Reading a minibinder interface through its side chains

The surface this binder covered on F420H(2)-dependent biliverdin reductase combined a stretch of strands, rich in small nonpolar side chains, with helical tyrosines and loops carrying several arginines. The 73-residue minibinder met it mainly through its first and third helices, with further contacts from its loops. All structures and binding changes here came from a computational model judging predicted interfaces, and none was measured.

Target sequence: MDAGEQHDADDEFVRFWQERRVCFLSTRRADGTPHLVPVGVTYDHATRNARVITSRDTAKARNVRRAAGAVVAVGQVDGRRWSTLEGVATVRDDAGAVRDAETRYAARYRQPRANPERVVIEIDVRRFLGTVRPSERRPGA

Starting binder: NDNGPITFQGLTFKTLQELKDFQESMFLSMAESQDNPAKSKRLVKKEVKKLYKAGTQTQAKEAFFDAFAEVFV

Computed backbone of the complex, before any changes:
């Protein structure tokens, strides 16, 4: 794949994660079974961080908090196009992280209402799957 | 573009009312997945009133993501 094709693939991948669309988040319950629910997602390819905002006392937040290095995935599909981001997640509740995540959410979706219980699930993305994915060449983190 | 096909989440609709009906149905289905489905359904019903007022697919999509942020975010 030449440089022009790599640029086009990266642009398509970034745009797919900017298009306003309901996504899904997979987490693991305490008993090991999957939890898979609709969410909004924002993704920053420069930092390889994905973000899901939610309230502190939701199942998805508890599932991520339960174990260090919680393995999660987020995904979306639009006809033949689909993309999954797999990685490890933490829950952040500091005001700076929450404000940053809400600002990013508003850019993709809409300004969320104030929620004093808001937290962000931050995902360090390690793997890319789908018909829409970035080019293979990337530096290590 | 309100002159083009009516699309949402990878689906195409014949009429604006079909889009709105799908959006409300989608919200009620999503509410079943929440920690408290009964509470989420009540919030959905409150928030989808904006969908009833939408006169274009752009307005319906905006109303959808307003309600999504309120109920599920």
């Amino acid at each position: 794949m030449d440089a022009g094709e790599q640029h086009d693939a990266d642009d398509e991948f970034v745009r797919f994660w900017q298009e306003r669309r309901v996504c899904f988040l997979s987490t693991r319950r305490a008993d090991g079974t999957p939890h898979l629910v609709p969410v909004g997602v924002t993704y920053d390819h420069a930092t390889r961080n994905a973000r899901v905002i939610t309230s502190r006392d939701t199942a998805k937040a508890r599932n991520v908090r339960r174990a260090a290095g919680a393995v999660v995935a987020v995904g979306q599909v639009d006809g033949r196009r689909w993309s999954t981001l797999e990685g490890v997640a933490t829950v952040r509740d500091d005001a700076g992280a929450v404000r940053d995540a809400e600002t990013r959410y508003a850019a993709r979706y809409r300004q969320p209402r104030a929620n004093p219980e808001r937290v962000v699930i931050e995902i360090d993305v390690r793997r890319f799957l789908g018909t829409v994915r970035p080019s293979e060449r990337r530096p290590g983190a | 573009n309100d002159n083009g096909p009516i699309t949402f989440q990878g689906l195409t609709f014949k009429t604006l009312q079909e889009l709105k009906d799908f959006q409300e149905s989608m919200f009620l289905s999503m509410a079943e997945s929440q920690d408290n489905p009964a509470k989420s359904k009540r919030l959905v019903k409150k928030e989808v009133k904006k969908l009833y007022k939408a006169g274009t697919q752009t307005q319906a999509k905006e109303a959808f993501f307003d309600a999504f942020a309120e109920v599920f975010v």

Each mutant was made from the best design so far, called the baseline, and compared with it. Substitutions always refer to the binder.

Mutant 1. For this binder, F65W was predicted to help binding. Phe65, in the third helix, had rested against the target's Arg20, Val22 and Tyr109. Tryptophan kept those partners and also reached Arg21, although the binder's Gln9 lost its packing against Val22. The broader ring probably covered more of this patch, where arginine side chains offer surfaces that suit aromatic groups. F65W became part of the baseline.

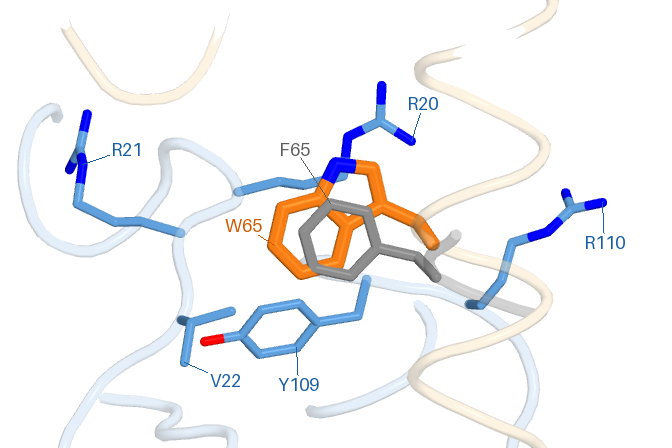
F65W beside target Arg20, Arg21, Val22 and Tyr109, with the old side chain in gray, the new one in orange and target residues in blue. Here and below, any dashes link polar atoms that lie close in one sampled model; some don't hold up in repeat predictions, and the text doesn't count them.

Mutant 2. The model judged D35L detrimental to binding. Asp35, in a binder loop, had touched the target's Thr58 and hydrogen-bonded to the backbone of Ala59. Leucine found no lasting partner, and although the neighboring Gln34 picked up contacts, the binder's Ser33 came away from target Val37. A hydrocarbon side chain cannot replace that hydrogen bond, which may explain the decline. Asp35 stayed.

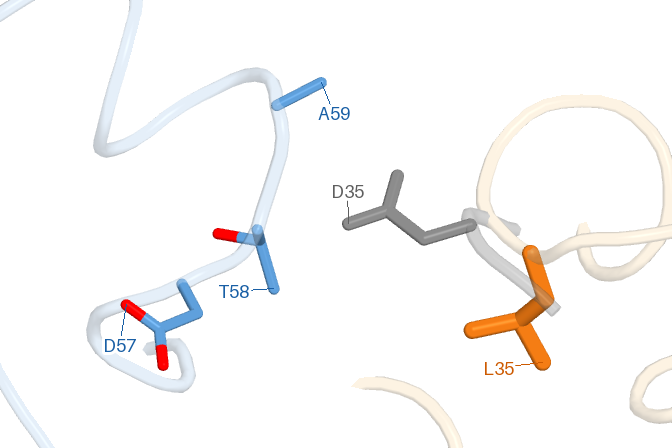
D35L with target Asp57, Thr58 and Ala59.

Mutant 3. Introducing Q34W lowered predicted binding. The binder's Gln34 had only grazed target Pro38, and tryptophan did little more, brushing Pro38 and Lys60. Elsewhere, binder Gln9 regained its contact with Val22, while Ser33 lost Val37. The large ring seemed to find no snug place here, and it was not kept.

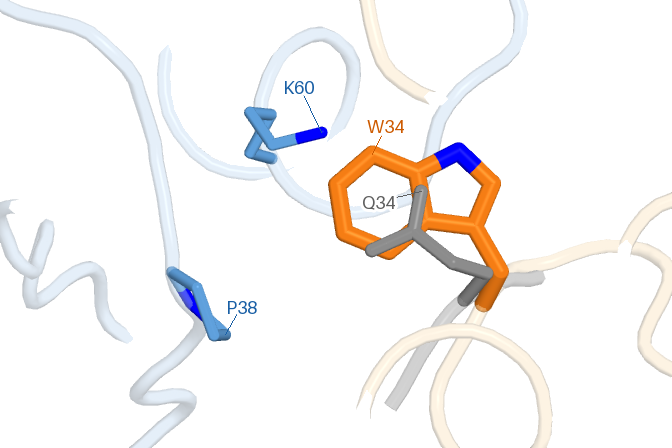
Q34W with target Pro38 and Lys60.

Mutant 4. For W65Y, the model reported impaired binding. Tyrosine still lay against the target's Arg20 and Tyr109 but gave up the contacts tryptophan had made with Arg21 and Val22. Reduced coverage was the likely cost, and renewed packing between binder Gln9 and Val22 apparently did not repay it. The baseline kept Trp65.

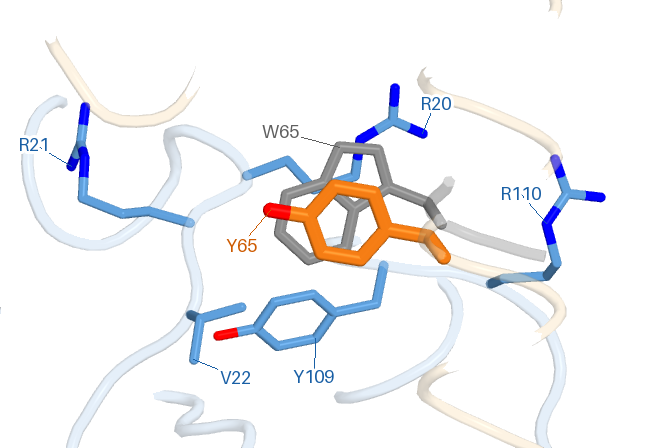
W65Y with target Arg20, Arg21, Val22 and Tyr109.

Mutant 5. Relative to the baseline, D35H made the predicted interaction much weaker. Histidine packed against target Asp57 and hydrogen-bonded to its backbone, replacing aspartate's contacts with Thr58 and Ala59. The binder's Phe68 also lost touch with target Val22. Together with the leucine result, this suggested that the particular bond to Ala59 mattered, and that a bond nearby was no substitute. Histidine was dropped.

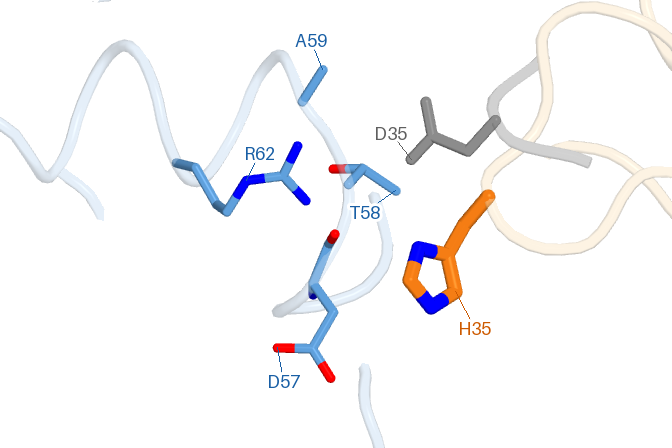
D35H with target Asp57, Thr58, Ala59 and Arg62.

Mutant 6. With V73N, predicted binding moved in no clear direction. Val73, the binder's last residue, had contacted target Ile53 and Tyr105 while its backbone hydrogen-bonded to Arg118. Asparagine kept Ile53 and a bond to Arg118 but lost Tyr105, and binder Phe68 gained a contact with target Tyr109. These small shifts may have balanced out. Val73 remained.

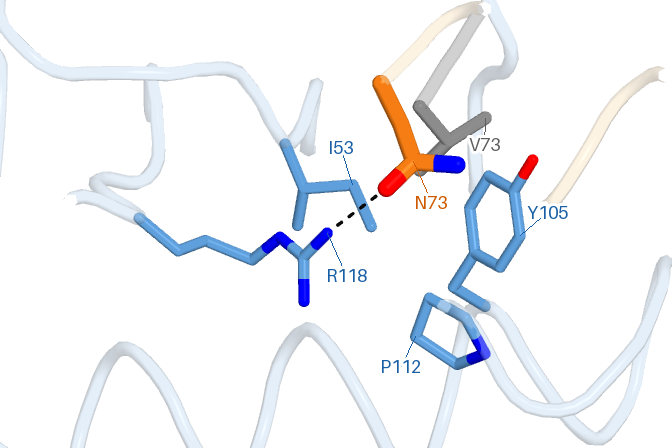
V73N with target Ile53, Tyr105, Pro112 and Arg118.

Mutant 7. In this binder, D35T and A69R together were predicted to hinder binding severely. Asp35 had bonded to target Ala59, while Ala69, in the third helix, had sat loosely beside target Tyr105 and the loop from Arg110 to Arg113. The mutant could not be placed reliably, so its contacts offered no explanation. Positive charge near those arginines and the loss of Asp35 were both plausible causes. Neither substitution was kept.

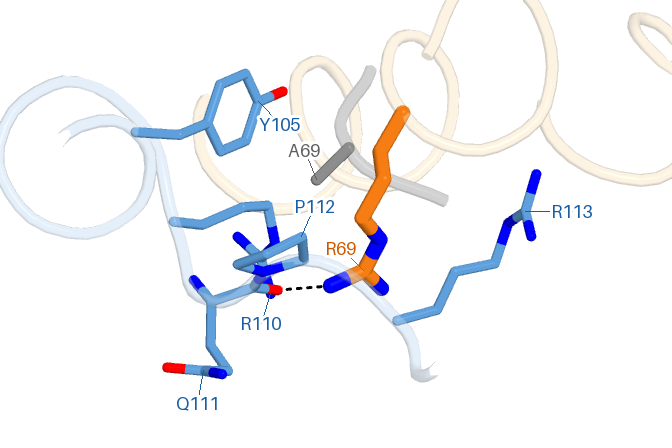
A69R with target Tyr105, Arg110, Pro112 and Arg113.

Mutant 8. The computed verdict on Q9R with W65E was strongly detrimental. The binder's loop residue Gln9 had leaned on target Arg21, and Trp65 had covered Arg20, Arg21, Val22 and Tyr109. No trustworthy arrangement of the new complex emerged. Removing the large ring may have been costly, but its effect could not be separated from that of adding an arginine near Arg21. The baseline stood.

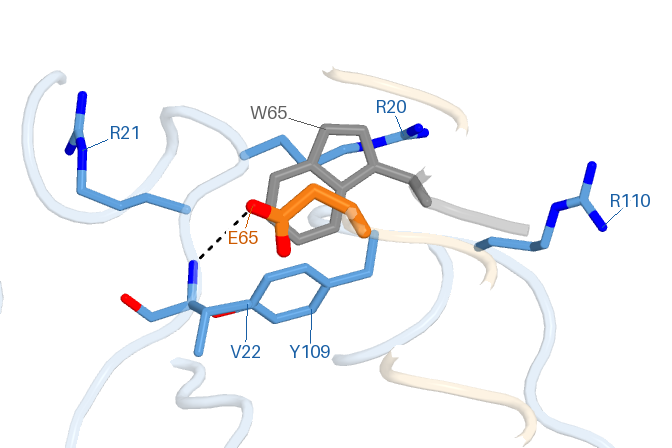
W65E with target Arg20, Arg21, Val22 and Tyr109.

Mutant 9. Introducing D66E and A69D raised predicted binding substantially. In the third helix, Glu66 preserved Asp66's packing against target Arg110 but not its salt bridge. Where Ala69 had made only glancing contact, Asp69 settled against target Tyr105, Arg110 and Pro112, hydrogen-bonding to Tyr105 and the backbone of Arg113. A short acidic side chain seemed well matched to this positive site and its hydrogen-bond donors, though the gain belonged to the pair. Both entered the baseline.

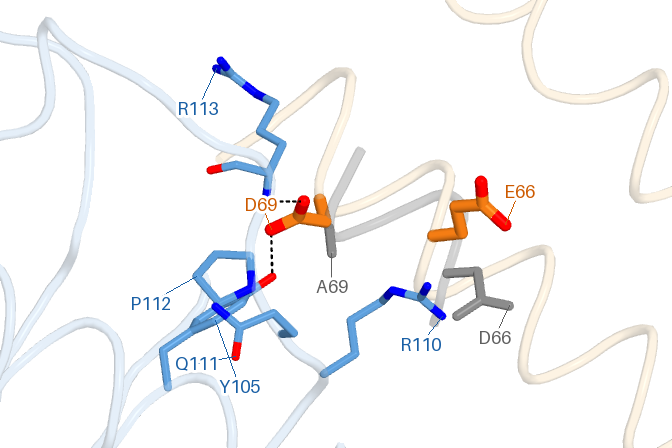
D66E and A69D with target Tyr105, Arg110, Pro112 and Arg113.

Mutant 10. For Q34Y, the model returned greatly impaired binding. Tyrosine exchanged glutamine's faint contact with target Pro38 for a hydrogen bond to Lys60. However, binder Ser33 lost Val37, and Asp69 lost both its packing and its bond with Tyr105. As with tryptophan, a bulky ring at position 34 appeared to disturb contacts elsewhere. Gln34 was retained.

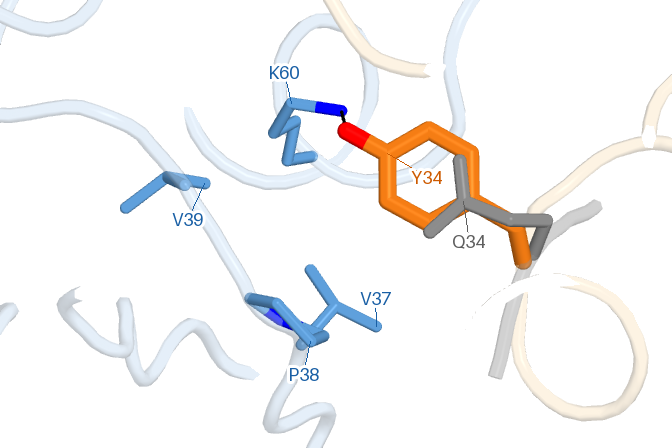
Q34Y with target Val37, Pro38, Val39 and Lys60.

Mutant 11. Compared with the baseline, E66Y left the modelled interaction about as strong as before. Tyrosine lay against target Arg110, as glutamate had. This suggested that position 66 did not need a negative charge to make that contact useful. Glu66 stayed in place.

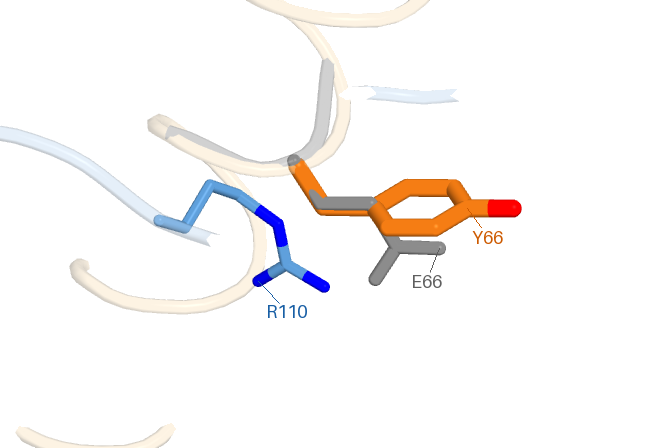
E66Y with target Arg110.

Mutant 12. With W65Q, predicted binding went sharply downward. Glutamine kept target Arg20 and Tyr109, reached Arg110 and hydrogen-bonded to Tyr105, but it let go of Arg21 and Val22. Binder Ser33, Phe68 and Asp69 also lost packing, while Asp35 gained a salt bridge to target Arg62. The new polar contacts apparently could not replace a broad aromatic face, and Trp65 remained.

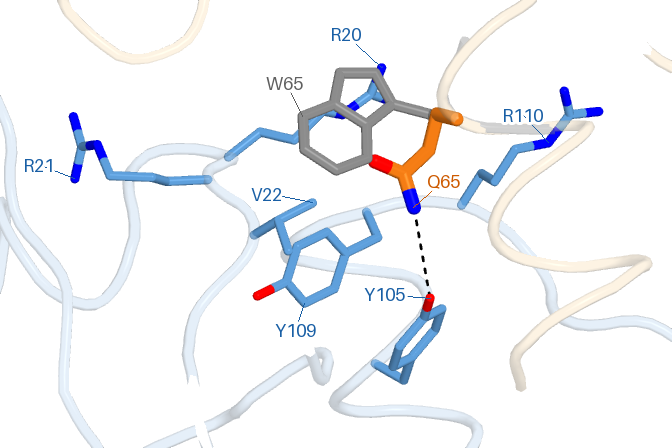
W65Q with target Arg20, Arg21, Val22, Tyr105 and Tyr109.

Mutant 13. For this binder, S33T was expected to help binding. Ser33, in the first helix, had touched target Val37, and threonine reached both Val37 and Pro38. Its extra methyl group probably filled a little space over this nonpolar strand while preserving the hydroxyl. S33T was carried forward.

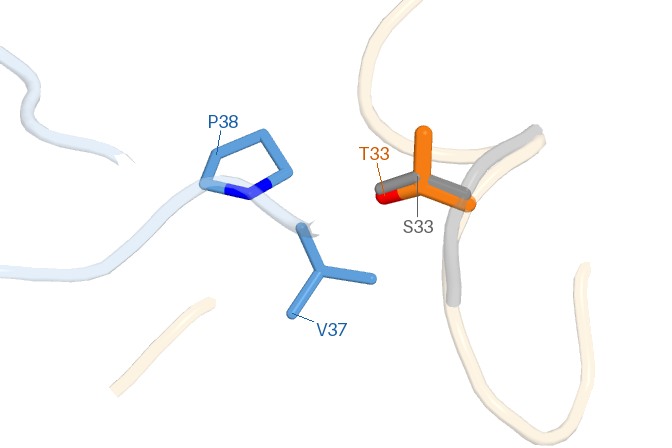
S33T with target Val37 and Pro38.

Mutant 14. The model rated F27L with L28Y beneficial. Neither of these first-helix positions made persistent contact with the target, before or after. Elsewhere, binder Met30 gained packing against target Val22, and Asp35 against Ala59. The pair may have changed how the helix sat, but direct contacts did not explain the gain or show which substitution mattered. Both joined the baseline.

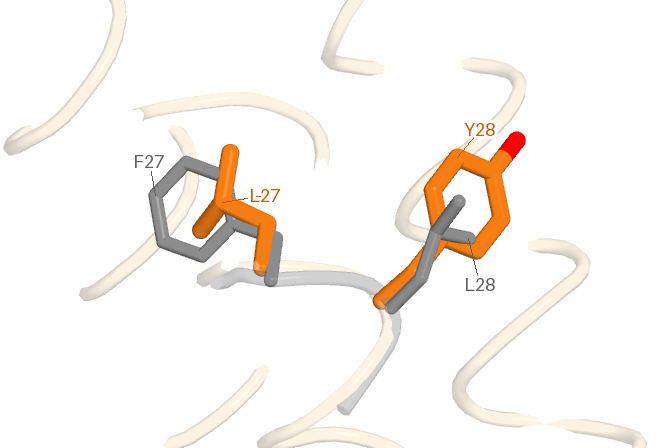
F27L and L28Y, with no target residue near enough to be drawn.

Mutant 15. Introducing E66N and F68I lowered predicted binding steeply. Asn66 still met target Arg110. Phe68, in the third helix, had spanned target Val22, Val39 and Gly40, whereas isoleucine merely skimmed Tyr105, and binder Asp69 lost its hold on that tyrosine. Given the earlier tolerance at position 66, the missing ring was the likelier cause, although this mutant did not isolate it. Both substitutions were discarded.

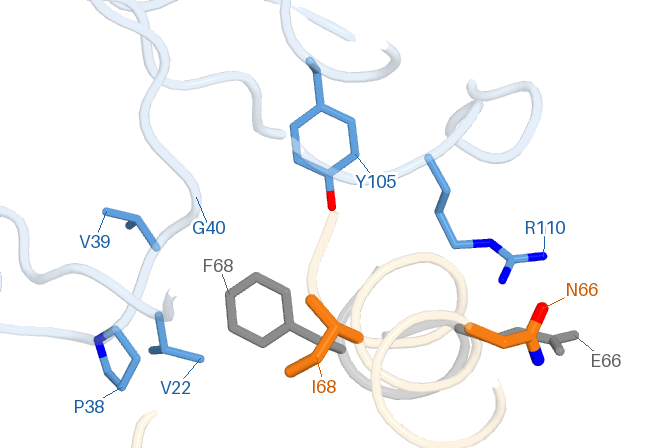
E66N and F68I with target Val22, Val39, Gly40, Tyr105 and Arg110.

Mutant 16. For W65Y, now made on the updated baseline, the model reported essentially unaltered binding. Tyrosine again lost target Arg21, but this time it kept Val22 along with Arg20 and Tyr109, and it hydrogen-bonded to the Val22 backbone. Binder Met30 lost its own Val22 contact. Tyrosine's closer engagement with that valine may explain the difference from mutant 4, a reminder that a substitution's effect depends on the surrounding sequence. Trp65 was kept.

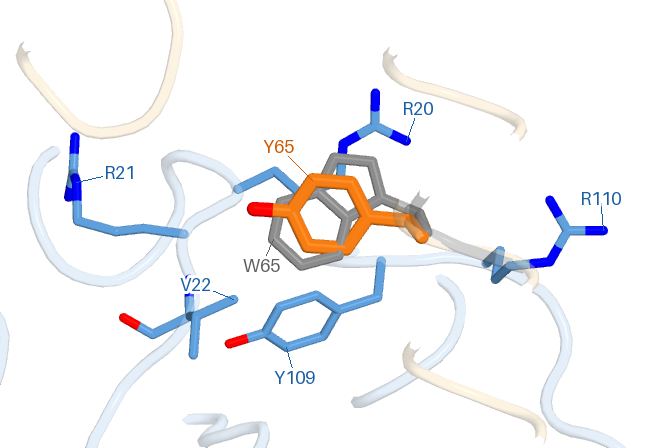
W65Y with target Arg20, Arg21, Val22 and Tyr109.

Mutant 17. Relative to the baseline, D69V made the computed interaction far weaker. Valine preserved the packing against target Tyr105, Arg110 and Pro112 but lost the hydrogen bonds to Tyr105 and the Arg113 backbone. Because the two side chains are similar in size, this pointed to aspartate's polar bonds, and perhaps its charge, as the valuable features. Asp69 stayed.

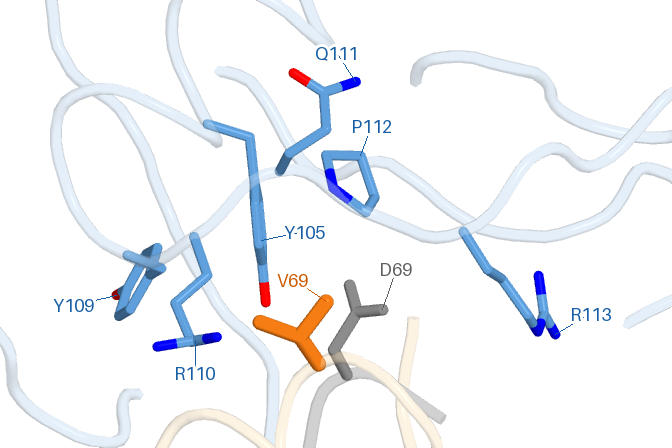
D69V with target Tyr105, Arg110, Pro112 and Arg113.

Mutant 18. With G10A and F68R, the predicted direction of binding was steeply downward. In a binder loop, Ala10 turned glycine's light touch on target Asp78 into packing and a backbone hydrogen bond. Arg68 left phenylalanine's site on Val22, Val39 and Gly40 to bond with Tyr105 and lie against Tyr109. Among other shifts, binder Met30 lost Val22 and Asp69 gained a salt bridge to Arg110. Uncovering the nonpolar patch plausibly outweighed the gains, though neither substitution was tested alone. Neither was kept.

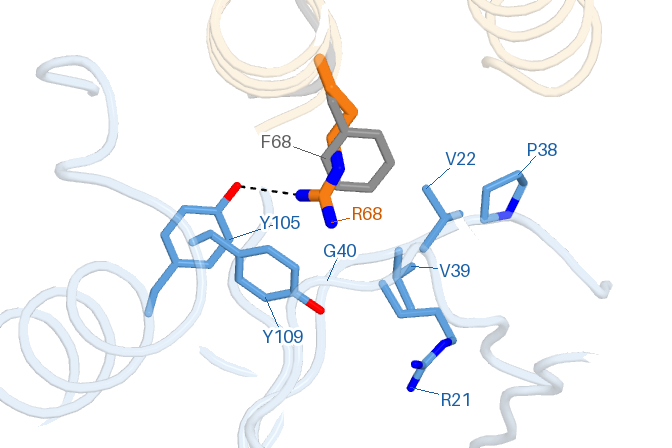
F68R with target Val22, Val39, Gly40, Tyr105 and Tyr109.

Mutant 19. For this binder, E62Q with E70Q was predicted to be roughly binding-neutral. In the third helix, Glu62 had formed salt bridges with target Arg20 and Arg110, while Gln62 scarcely reached Arg110. Position 70 rested on Arg113 either way. The bridges may have added little overall, as often happens when water competes for charged groups. The baseline was unchanged.

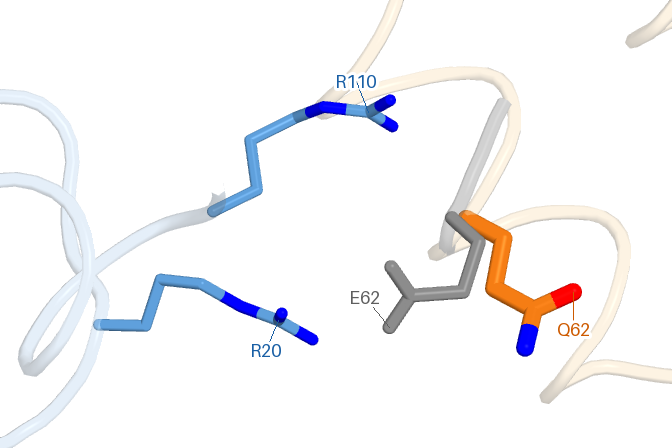
E62Q with target Arg20 and Arg110.

The best design overall was mutant 14, which carried F27L, L28Y, S33T, F65W, D66E and A69D. Its interface was modelled with confidence, and its predicted binding was far better than that of the starting binder.

Final binder: NDNGPITFQGLTFKTLQELKDFQESMLYSMAETQDNPAKSKRLVKKEVKKLYKAGTQTQAKEAFWEAFDEVFV

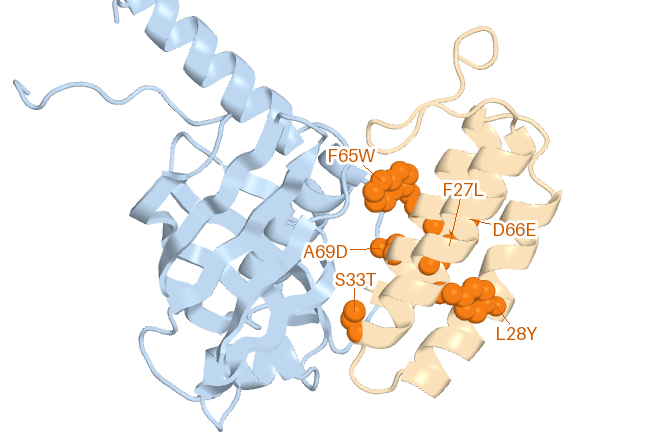
The final complex, with the target in pale blue, the binder in pale orange and side chains that differ from the start as orange spheres.

Against this target, the predictions favored an interface built around binder positions 65, 68 and 69. Position 65 suited a broad aromatic ring over target Arg20, Arg21, Val22 and Tyr109, with tyrosine matching tryptophan in only one background. Position 68 appeared to need phenylalanine's coverage of Val22, Val39 and Gly40, although that evidence came from paired substitutions. Position 69 favored aspartate, hydrogen-bonded to Tyr105 and the Arg113 backbone. Further support came from binder Thr33 on target Val37 and Pro38, from Asp35 bonded to the Ala59 backbone and, seemingly indirectly, from the Leu27 and Tyr28 pair.

Binder positions 62, 66, 70 and 73 each tolerated some change. The predictions argued against bulky aromatics at 34, replacing the aspartates at 35 and 69, and giving up the rings at 65 and 68, even when the replacement offered a new hydrogen bond.